# Shaping a nanobody against a Tox-PL-2 domain

The target is a Tox-PL-2 domain-containing protein from Scytonema hofmannii, possibly just one domain of it. The binder is a 124-residue nanobody.

Target sequence: MSDIVNSFKPNNNLKCVECAQKIEDYLKEKNIRGERVELNTPRLTPYDDNIYDDSLPQGSDAISENGHHRGIEITVNGERKVFDNHHPDGVPTEQWKNNLVFDSKIRLGAIFIEERYRF

Starting nanobody: QVQLQESGGGLEQAGDSLRLSCAASGLTISDYRMGWFRQAPGKEREFVAYILRSGALTYYTNSVKGRFTISRDNAKNTVYLQMNSLKPEDTAVYYCARVGDKNGAISVSNADYWGQGTQVTVSS

Predicted starting complex, target first:
Amino acid sequence: MSDIVNSFKPNNNLKCVECAQKIEDYLKEKNIRGERVELNTPRLTPYDDNIYDDSLPQGSDAISENGHHRGIEITVNGERKVFDNHHPDGVPTEQWKNNLVFDSKIRLGAIFIEERYRF
Amino acid sequence: QVQLQESGGGLEQAGDSLRLSCAASGLTISDYRMGWFRQAPGKEREFVAYILRSGALTYYTNSVKGRFTISRDNAKNTVYLQMNSLKPEDTAVYYCARVGDKNGAISVSNADYWGQGTQVTVSS
């Protein structure tokens, strides 16, 4: 898991898609069930294409510039965790979503449009 | 045991600058989003400035935008509010607060721990 994620540490949107696909393929090979979680901003303001991960170091750039991000959710020791290109060890799912911010979330209380794909 | 202690308030004249500090103890501010709020006499407490844990984004109420700057020094466990071009309508008690991350929007109701406040008075 962490080796796959670490190969995608440079931050851009294409890398989150590739990372999630490789994690999903690895888990399918190991017969581990999970979900791909896809998040899109509702694009209510001109700045909603930028998504930030508030768990990253001070001064980090946006993790997405097209309003889209995704990760792979599995259950680890009874806890649902998401793995994405910035989190090789996983983050509890609700913490992962709380850490992700975009302009209309902060200004208006908007939420991500969330889609889940079971595998 | 958790404390947020504001300091730096005082009496200023319009056009002056002032820097407020919020020193935290019993909590590590790098784990939290932080904000400054203020309450003028006879008015409700209102949002002033907000900063993410990473510092990647800052937000300001419209009346202070361009004049006030929020910042954080996680090594000193301290949040700052630099207030430039002060106006009499900036007169208030200023509060530092820890802001929860479960609800997205900036609001007084999302602040879950408050400092004691520091008085800022701006005369014309």
């Amino acid at each position: 898991m962490s080796d796959i994620v670490n190969s995608f540490k440079p931050n851009n949107n294409l890398k989150c898609v590739e990372c999630a696909q490789k994690i999903e393929d690895y888990l399918k090979e190991k017969n581990i069930r999970g979900e791909r979680v896809e998040l899109n901003t509702p694009r209510l303001t001109p700045y909603d294409d930028n998504i930030y991960d508030d768990s990253l170091p001070q001064g980090s750039d946006a993790i997405s510039e097209n309003g889209h991000h995704r990760g792979i959710e599995i259950t680890v020791n009874g806890e649902r965790k998401v793995f994405d290109n910035h989190h090789p060890d996983g983050v509890p799912t609700e913490q992962w979503k709380n850490n992700l911010v975009f302009d209309s979330k902060i200004r208006l209380g908007a939420i991500f449009i969330e889609e889940r794909y079971r595998f | 045991q958790v404390q947020l202690q504001e300091s730096g308030g005082g009496l200023e004249q319009a056009g002056d600058s002032l820097r407020l500090s919020c020193a935290a103890s019993g909590l590590t501010i790098s784990d939290y989003r932080m904000g400054w709020f203020r309450q003028a006499p006879g008015k409700e407490r209102e949002f002033v400035a907000y900063i993410l844990r990473s510092g990647a984004l800052t937000y300001y109420t419209n009346s202070v935008k361009g004049r006030f700057t929020i910042s954080r020094d996680n090594a000193k466990n301290t949040v700052y509010l630099q207030m430039n071009s002060l106006k009499p309508e900036d007169t208030a008690v200023y509060y530092c607060a820890r802001v929860g991350d479960k609800n997205g929007a900036i609001s007084v109701s999302n602040a879950d721990y408050w400092g004691q406040g520091t008085q800022v008075t701006v005369s014309s």

The site joins a target loop, Tyr52 to Ser60, with a largely helical stretch, Asn98 to Gly109. Numbering is sequential along each chain, not by an antibody scheme, and every mutation is in the binder. All structures here are predictions, and every binding outcome is inferred from them without measurement. Each variant is built on, and compared with, the best design so far.

## CDR2 and the target loop

Can you tell me whether phenylalanine in place of Tyr50, asparagine in place of Arg53 and leucine in place of Ile106 improve affinity? Binder Tyr50 and Ile106 pack on target Ile106, the latter also bonding backbone to backbone. Arg53 forms a salt bridge with target Asp54 and a hydrogen bond with target Asn99.

Result: No, predicted affinity drops. Both those Arg53 links and the backbone bond at 106 disappear; either loss could be responsible.

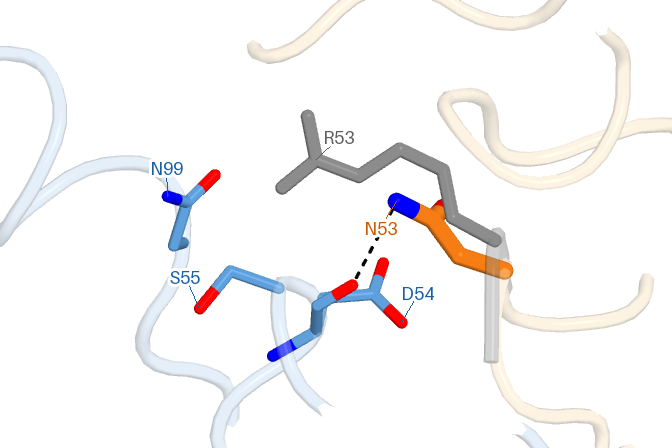
Asparagine in place of Arg53 near target Asp54 and Asn99, with the old side chain gray, the new one orange and target residues blue. The close-ups each come from a single predicted structure, whose polar contacts are dashed; the text goes by what most predictions agree on, which may be fewer bonds.

Is asparagine in place of Ser54, which hydrogen-bonds to target Asp54, worth it?

Result: Probably, yes. A gain in binding is predicted, and Asn54 is carried forward. It packs on target Asp54 and hydrogen-bonds to the backbone of target Leu56. Its longer reach seems to outweigh a few contacts lost elsewhere.

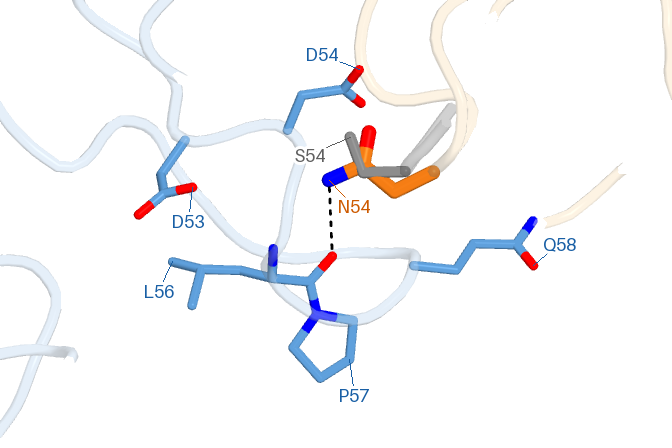
Asparagine in place of Ser54 near target Asp54 and Leu56.

Does affinity rise or fall with leucine in place of Arg53, histidine in place of Tyr59 and aspartate in place of Asn103? Arg53 holds target Asp54 and Asn99. Tyr59 hydrogen-bonds to target Asp103 and packs on target Ile106 and Arg107, while Asn103 has no steady partner.

Result: Predicted affinity falls sharply. No reliable binding arrangement emerges, and this variant alone cannot single out a cause.

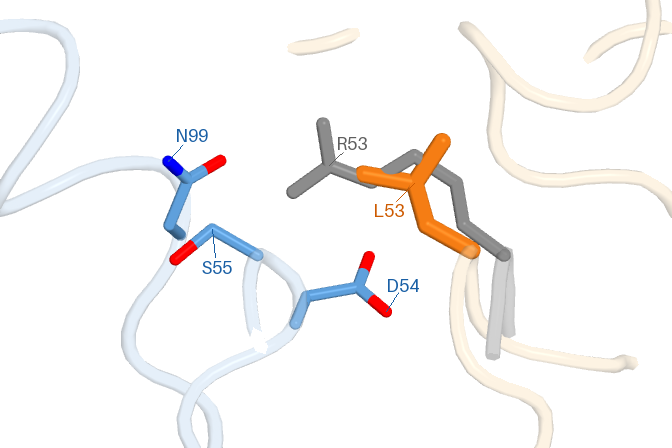
Leucine in place of Arg53 near target Asp54 and Asn99.

## Across CDR2 and CDR3

Does leucine in place of Lys102, which only grazes target Asn98, weaken or strengthen binding?

Result: Neither; predicted binding is steady, and Lys102 stays. Leucine packs on target Ile106, but Tyr59 loses its hydrogen bond to target Asp103, so gains and losses may cancel.

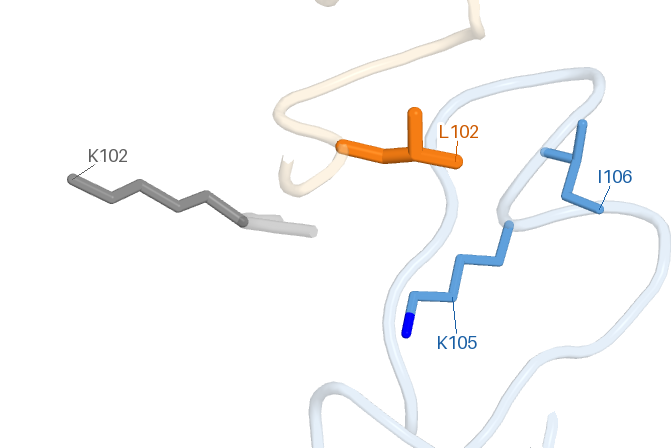
Leucine in place of Lys102 near target Lys105 and Ile106, with the old binder laid onto the new pose.

Is it true that tyrosine in place of Arg53, the partner of target Asp54 and Asn99, leaves binding unaffected?

Result: No, modelled binding drops steeply, with no convincing pose. Tyrosine can donate a hydrogen bond, but probably cannot replace the positive charge facing the aspartate.

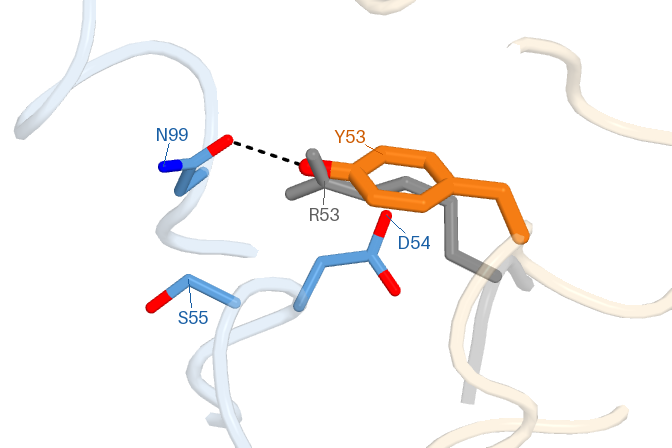
Tyrosine in place of Arg53 near target Asp54 and Asn99.

How does glutamate in place of Asp101, which brushes target Asn98, change the interaction?

Result: Hardly at all, by prediction, so Asp101 remains. The longer acid packs on target Asn98, apparently too peripheral a contact to help.

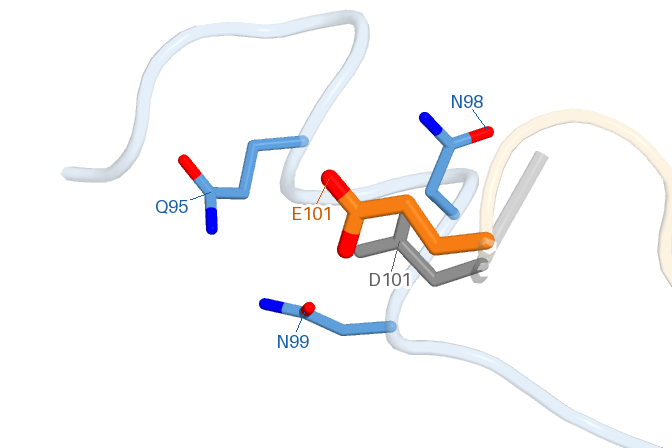
Glutamate in place of Asp101 near target Asn98 and Asn99.

Could you say whether glycine in place of Tyr59 improves affinity? The tyrosine meets target Asp103, Ile106 and Arg107.

Result: No, computed affinity drops heavily. Glycine keeps no steady contact, suggesting that the ring's packing and the hydroxyl's hydrogen bond together matter greatly.

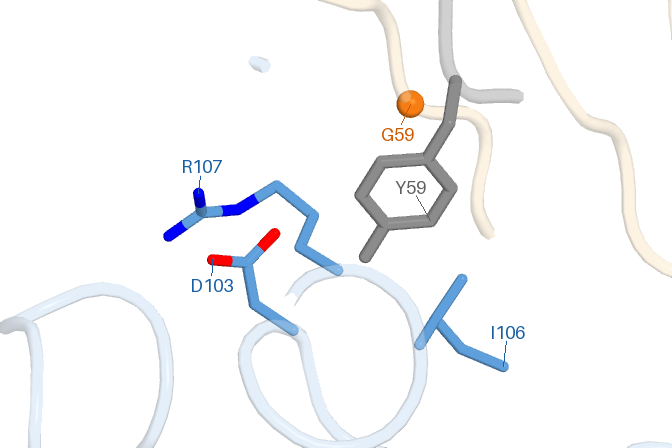
Glycine in place of Tyr59 near target Asp103, Ile106 and Arg107.

Now consider tryptophan in place of Asn54, which contacts target Asp54 and the backbone of target Leu56. Worth it?

Result: Probably not; binding is predicted to fall. Tryptophan packs along target Ser55, Leu56 and Pro57, but the Leu56 hydrogen bond goes, as does Tyr59's bond to target Asp103. Polar fit seems to count for more than bulk here.

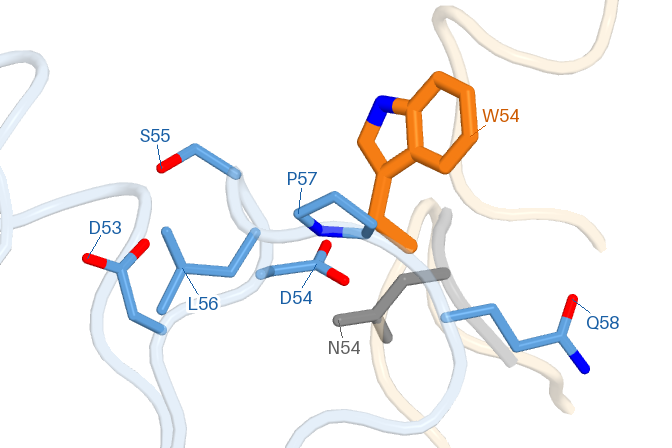
Tryptophan in place of Asn54 near target Asp54 through Pro57.

Tell me whether leucine in place of Arg53, on its own, gains or loses affinity. Arginine's partners are still target Asp54 and Asn99.

Result: It loses a great deal of predicted affinity, and no dependable pose is found. Leucine offers neither charge nor side-chain hydrogen bonds, and this mutation could account for the earlier triple that contained it.

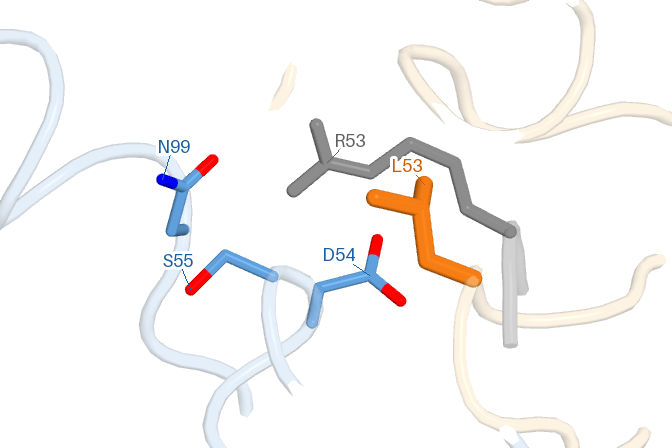
Leucine in place of Arg53 beside target Asp54, Ser55 and Asn99.

Do aspartate in place of Asn54, histidine in place of Leu57 and valine in place of Asp101 weaken or strengthen binding? The old residues touch target Asp54 and Leu56, target Tyr52 and, faintly, target Asn98, respectively.

Result: They greatly weaken predicted binding, leaving the pose uncertain. An acid beside target Asp54 may be repelled, though no variant isolates that effect.

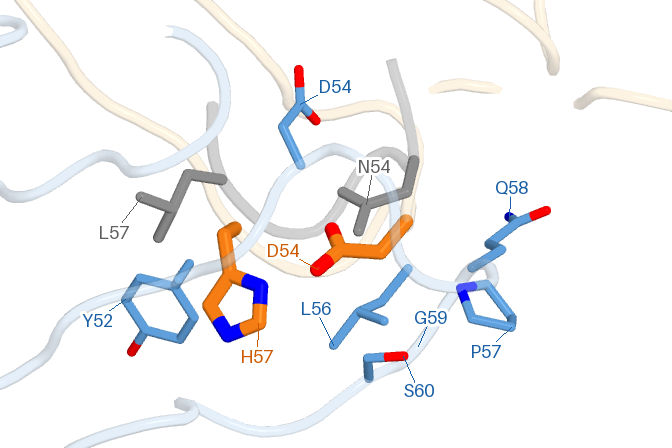
Aspartate in place of Asn54 and histidine in place of Leu57 near target Tyr52, Asp54 and Leu56.

## CDR3 and the helical stretch

Is binding indifferent to methionine in place of Ala105, which packs on target Leu108?

Result: No, predicted binding rises, and Met105 is carried forward. It covers both target Leu108 and Gly109. The flexible, nonpolar chain likely buries surface beyond alanine's reach, even as Asn54 gives up its backbone bond to target Asp54.

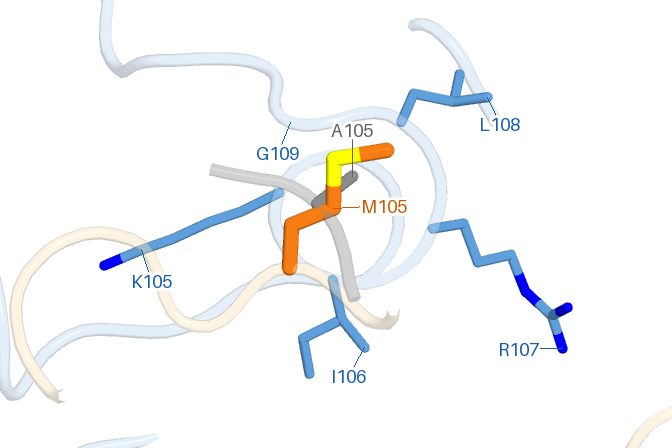
Methionine in place of Ala105 near target Leu108 and Gly109.

What does leucine in place of Asp101, still just skimming target Asn98, do to the interaction?

Result: It is predicted to weaken it. Leucine finds no steady target partner, but so small a change in contact does not explain the drop.

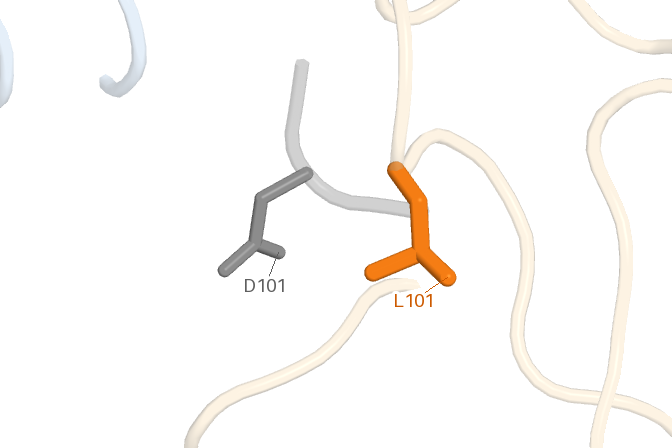
Leucine in place of Asp101, with the old binder laid onto the new pose and no target residue close enough to draw.

Would you tell me whether leucine in place of Ile29, isoleucine in place of Val99 and leucine in place of Asp101 together improve affinity? The first two have no steady target contact, and Asp101 grazes target Asn98.

Result: Yes, predicted affinity improves, and all three are carried forward. The contacts are essentially unchanged and offer no explanation. Since Leu101 alone fares worse, the gain presumably needs one or both of the others, perhaps through loop shape.

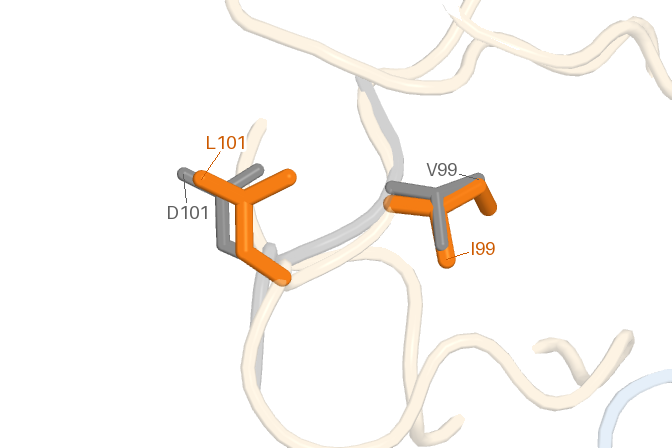
Leucine in place of Asp101 and isoleucine in place of Val99, with no target residue close enough to draw.

## Around target Asp54 and Ile106

Is isoleucine in place of Tyr50, which packs on target Ile106, worthwhile?

Result: Probably not; binding is predicted to fall a long way. Isoleucine scarcely reaches target Ile106, and CDR2 loses contacts with target Tyr52, Leu56 and Asp103. The tyrosine may brace its neighbours as well as supply packing.

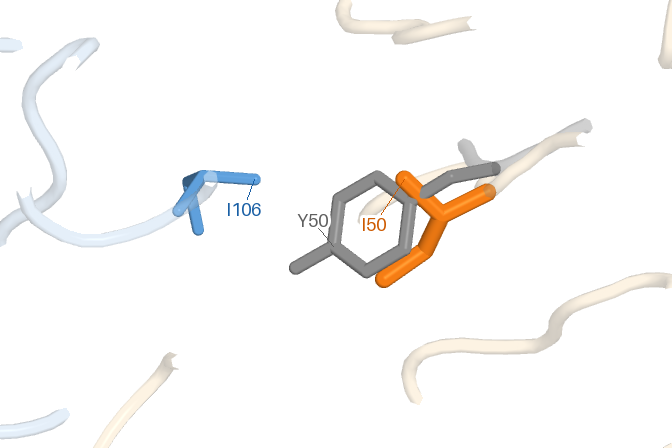
Isoleucine in place of Tyr50 near target Ile106.

Does histidine in place of Arg33 gain or lose affinity? This CDR1 arginine forms a salt bridge with target Asp54 and bonds to the backbone of target Asn98, though it sits near the like-charged target Lys105.

Result: It loses much of its predicted affinity. Histidine hydrogen-bonds to target Asp54, but the salt bridge and the Asn98 bond vanish, and CDR2 contacts loosen. Shorter and mostly neutral, it probably cannot link both parts of the site.

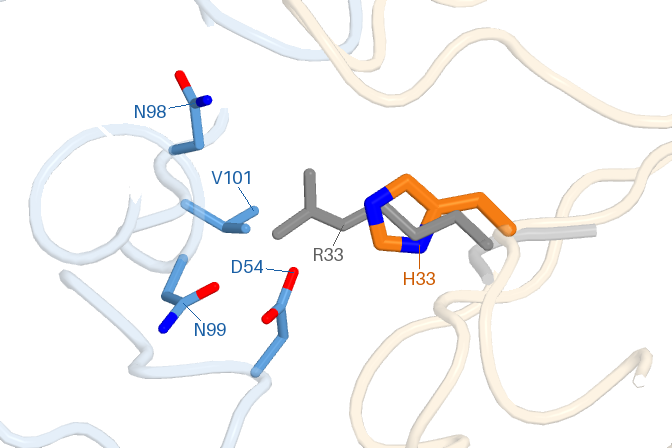
Histidine in place of Arg33 near target Asp54 and Asn98.

Does lysine in place of Leu52, which packs on target Asp54 and Val101, weaken or strengthen binding?

Result: It weakens modelled binding severely, and no trustworthy pose remains. Despite the nearby acid, lysine may bury a charge against the valine and crowd the two arginines already there.

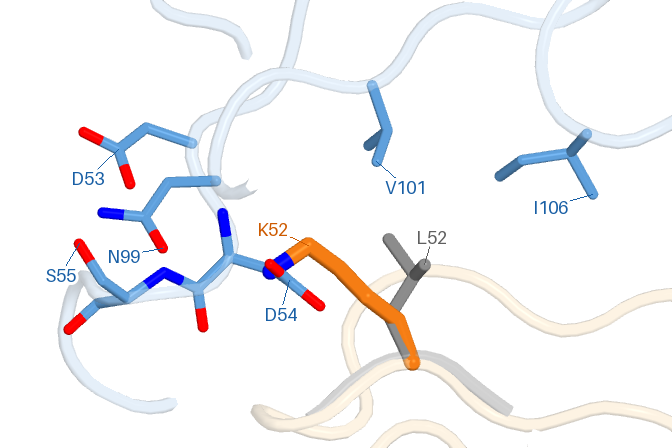
Lysine in place of Leu52 near target Asp54 and Val101, with the variant laid onto the earlier design's pose.

Is it true that phenylalanine in place of Tyr50, glutamine in place of Tyr59 and phenylalanine in place of Leu101 leave binding unaffected? Both tyrosines pack on target Ile106, Tyr59 also meets target Asp103 and Arg107, and Leu101 brushes target Asn98.

Result: No, predicted binding drops sharply. Phe50 still packs on target Ile106, and Phe101 packs on target Asn98. Gln59 hydrogen-bonds to target Asp103 and Arg107 but leaves target Ile106. That lost packing is a plausible cause, though not an isolated one.

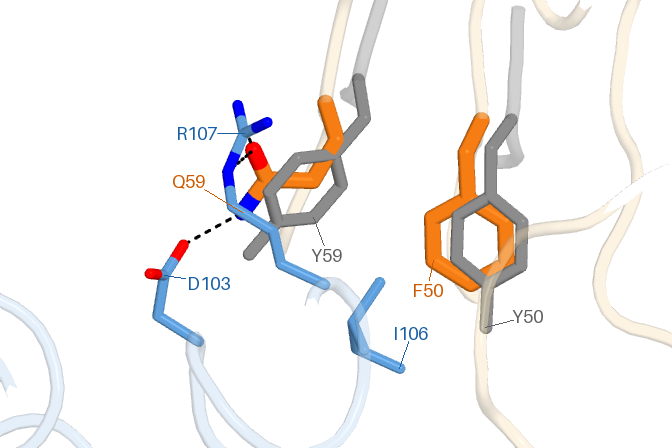
Glutamine in place of Tyr59 and phenylalanine in place of Tyr50 near target Asp103, Ile106 and Arg107.

How do glutamate in place of Asn103 and tryptophan in place of both Gly104 and Met105 change the interaction? Asn103 grazes target Lys105 and Gly109, Gly104 grazes target Ile106, and Met105 now packs on target Arg107 through Gly109.

Result: They are expected to weaken it. Glu103 only skims target Asn98, Trp104 packs on target Lys105 and bonds to its backbone, and Trp105 covers target Ile106, Leu108 and Gly109. These contacts do not explain the loss; two bulky rings may strain the loop.

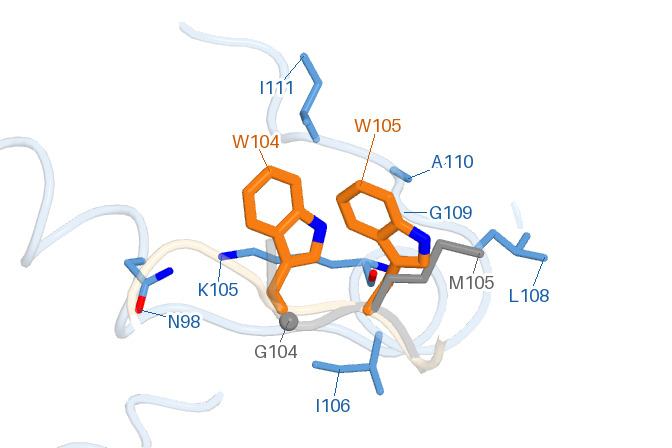
Tryptophan in place of Gly104 and Met105 near target Lys105, Ile106, Leu108 and Gly109.

## What the target wants

The best design overall carries Leu29, Asn54, Ile99, Leu101 and Met105. It is predicted to bind far better than the start, with a confidently modelled interface.

Final nanobody: QVQLQESGGGLEQAGDSLRLSCAASGLTLSDYRMGWFRQAPGKEREFVAYILRNGALTYYTNSVKGRFTISRDNAKNTVYLQMNSLKPEDTAVYYCARIGLKNGMISVSNADYWGQGTQVTVSS

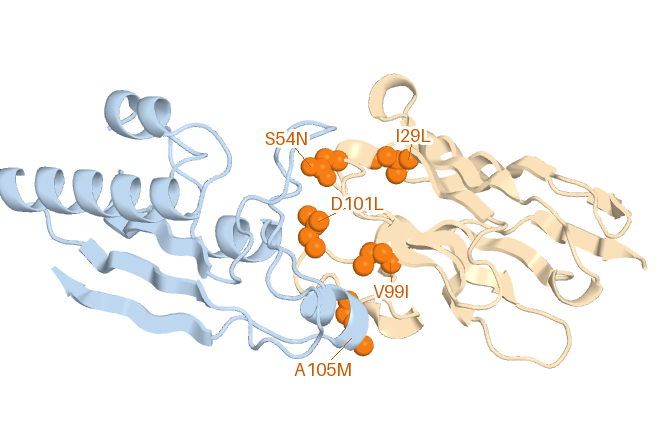
The final complex, target pale blue and binder pale orange, with side chains that differ from the start as orange spheres.

The predictions favor two binder arginines, at 33 and 53, converging on target Asp54, with nonpolar Leu52 alongside and a modest, neutral amide at 54 reaching the loop backbone. On the helical side they favor tyrosines at 50 and 59 against target Ile106, and flexible methionine at 105 over target Leu108 and Gly109. Binder Leu29, Ile99 and Leu101 are supported only as a set.

They disfavor replacing either arginine, shrinking either tyrosine, putting lysine at 52 or putting tryptophan at 54. Extra packing from binder positions 101 and 102 brings no predicted gain by itself.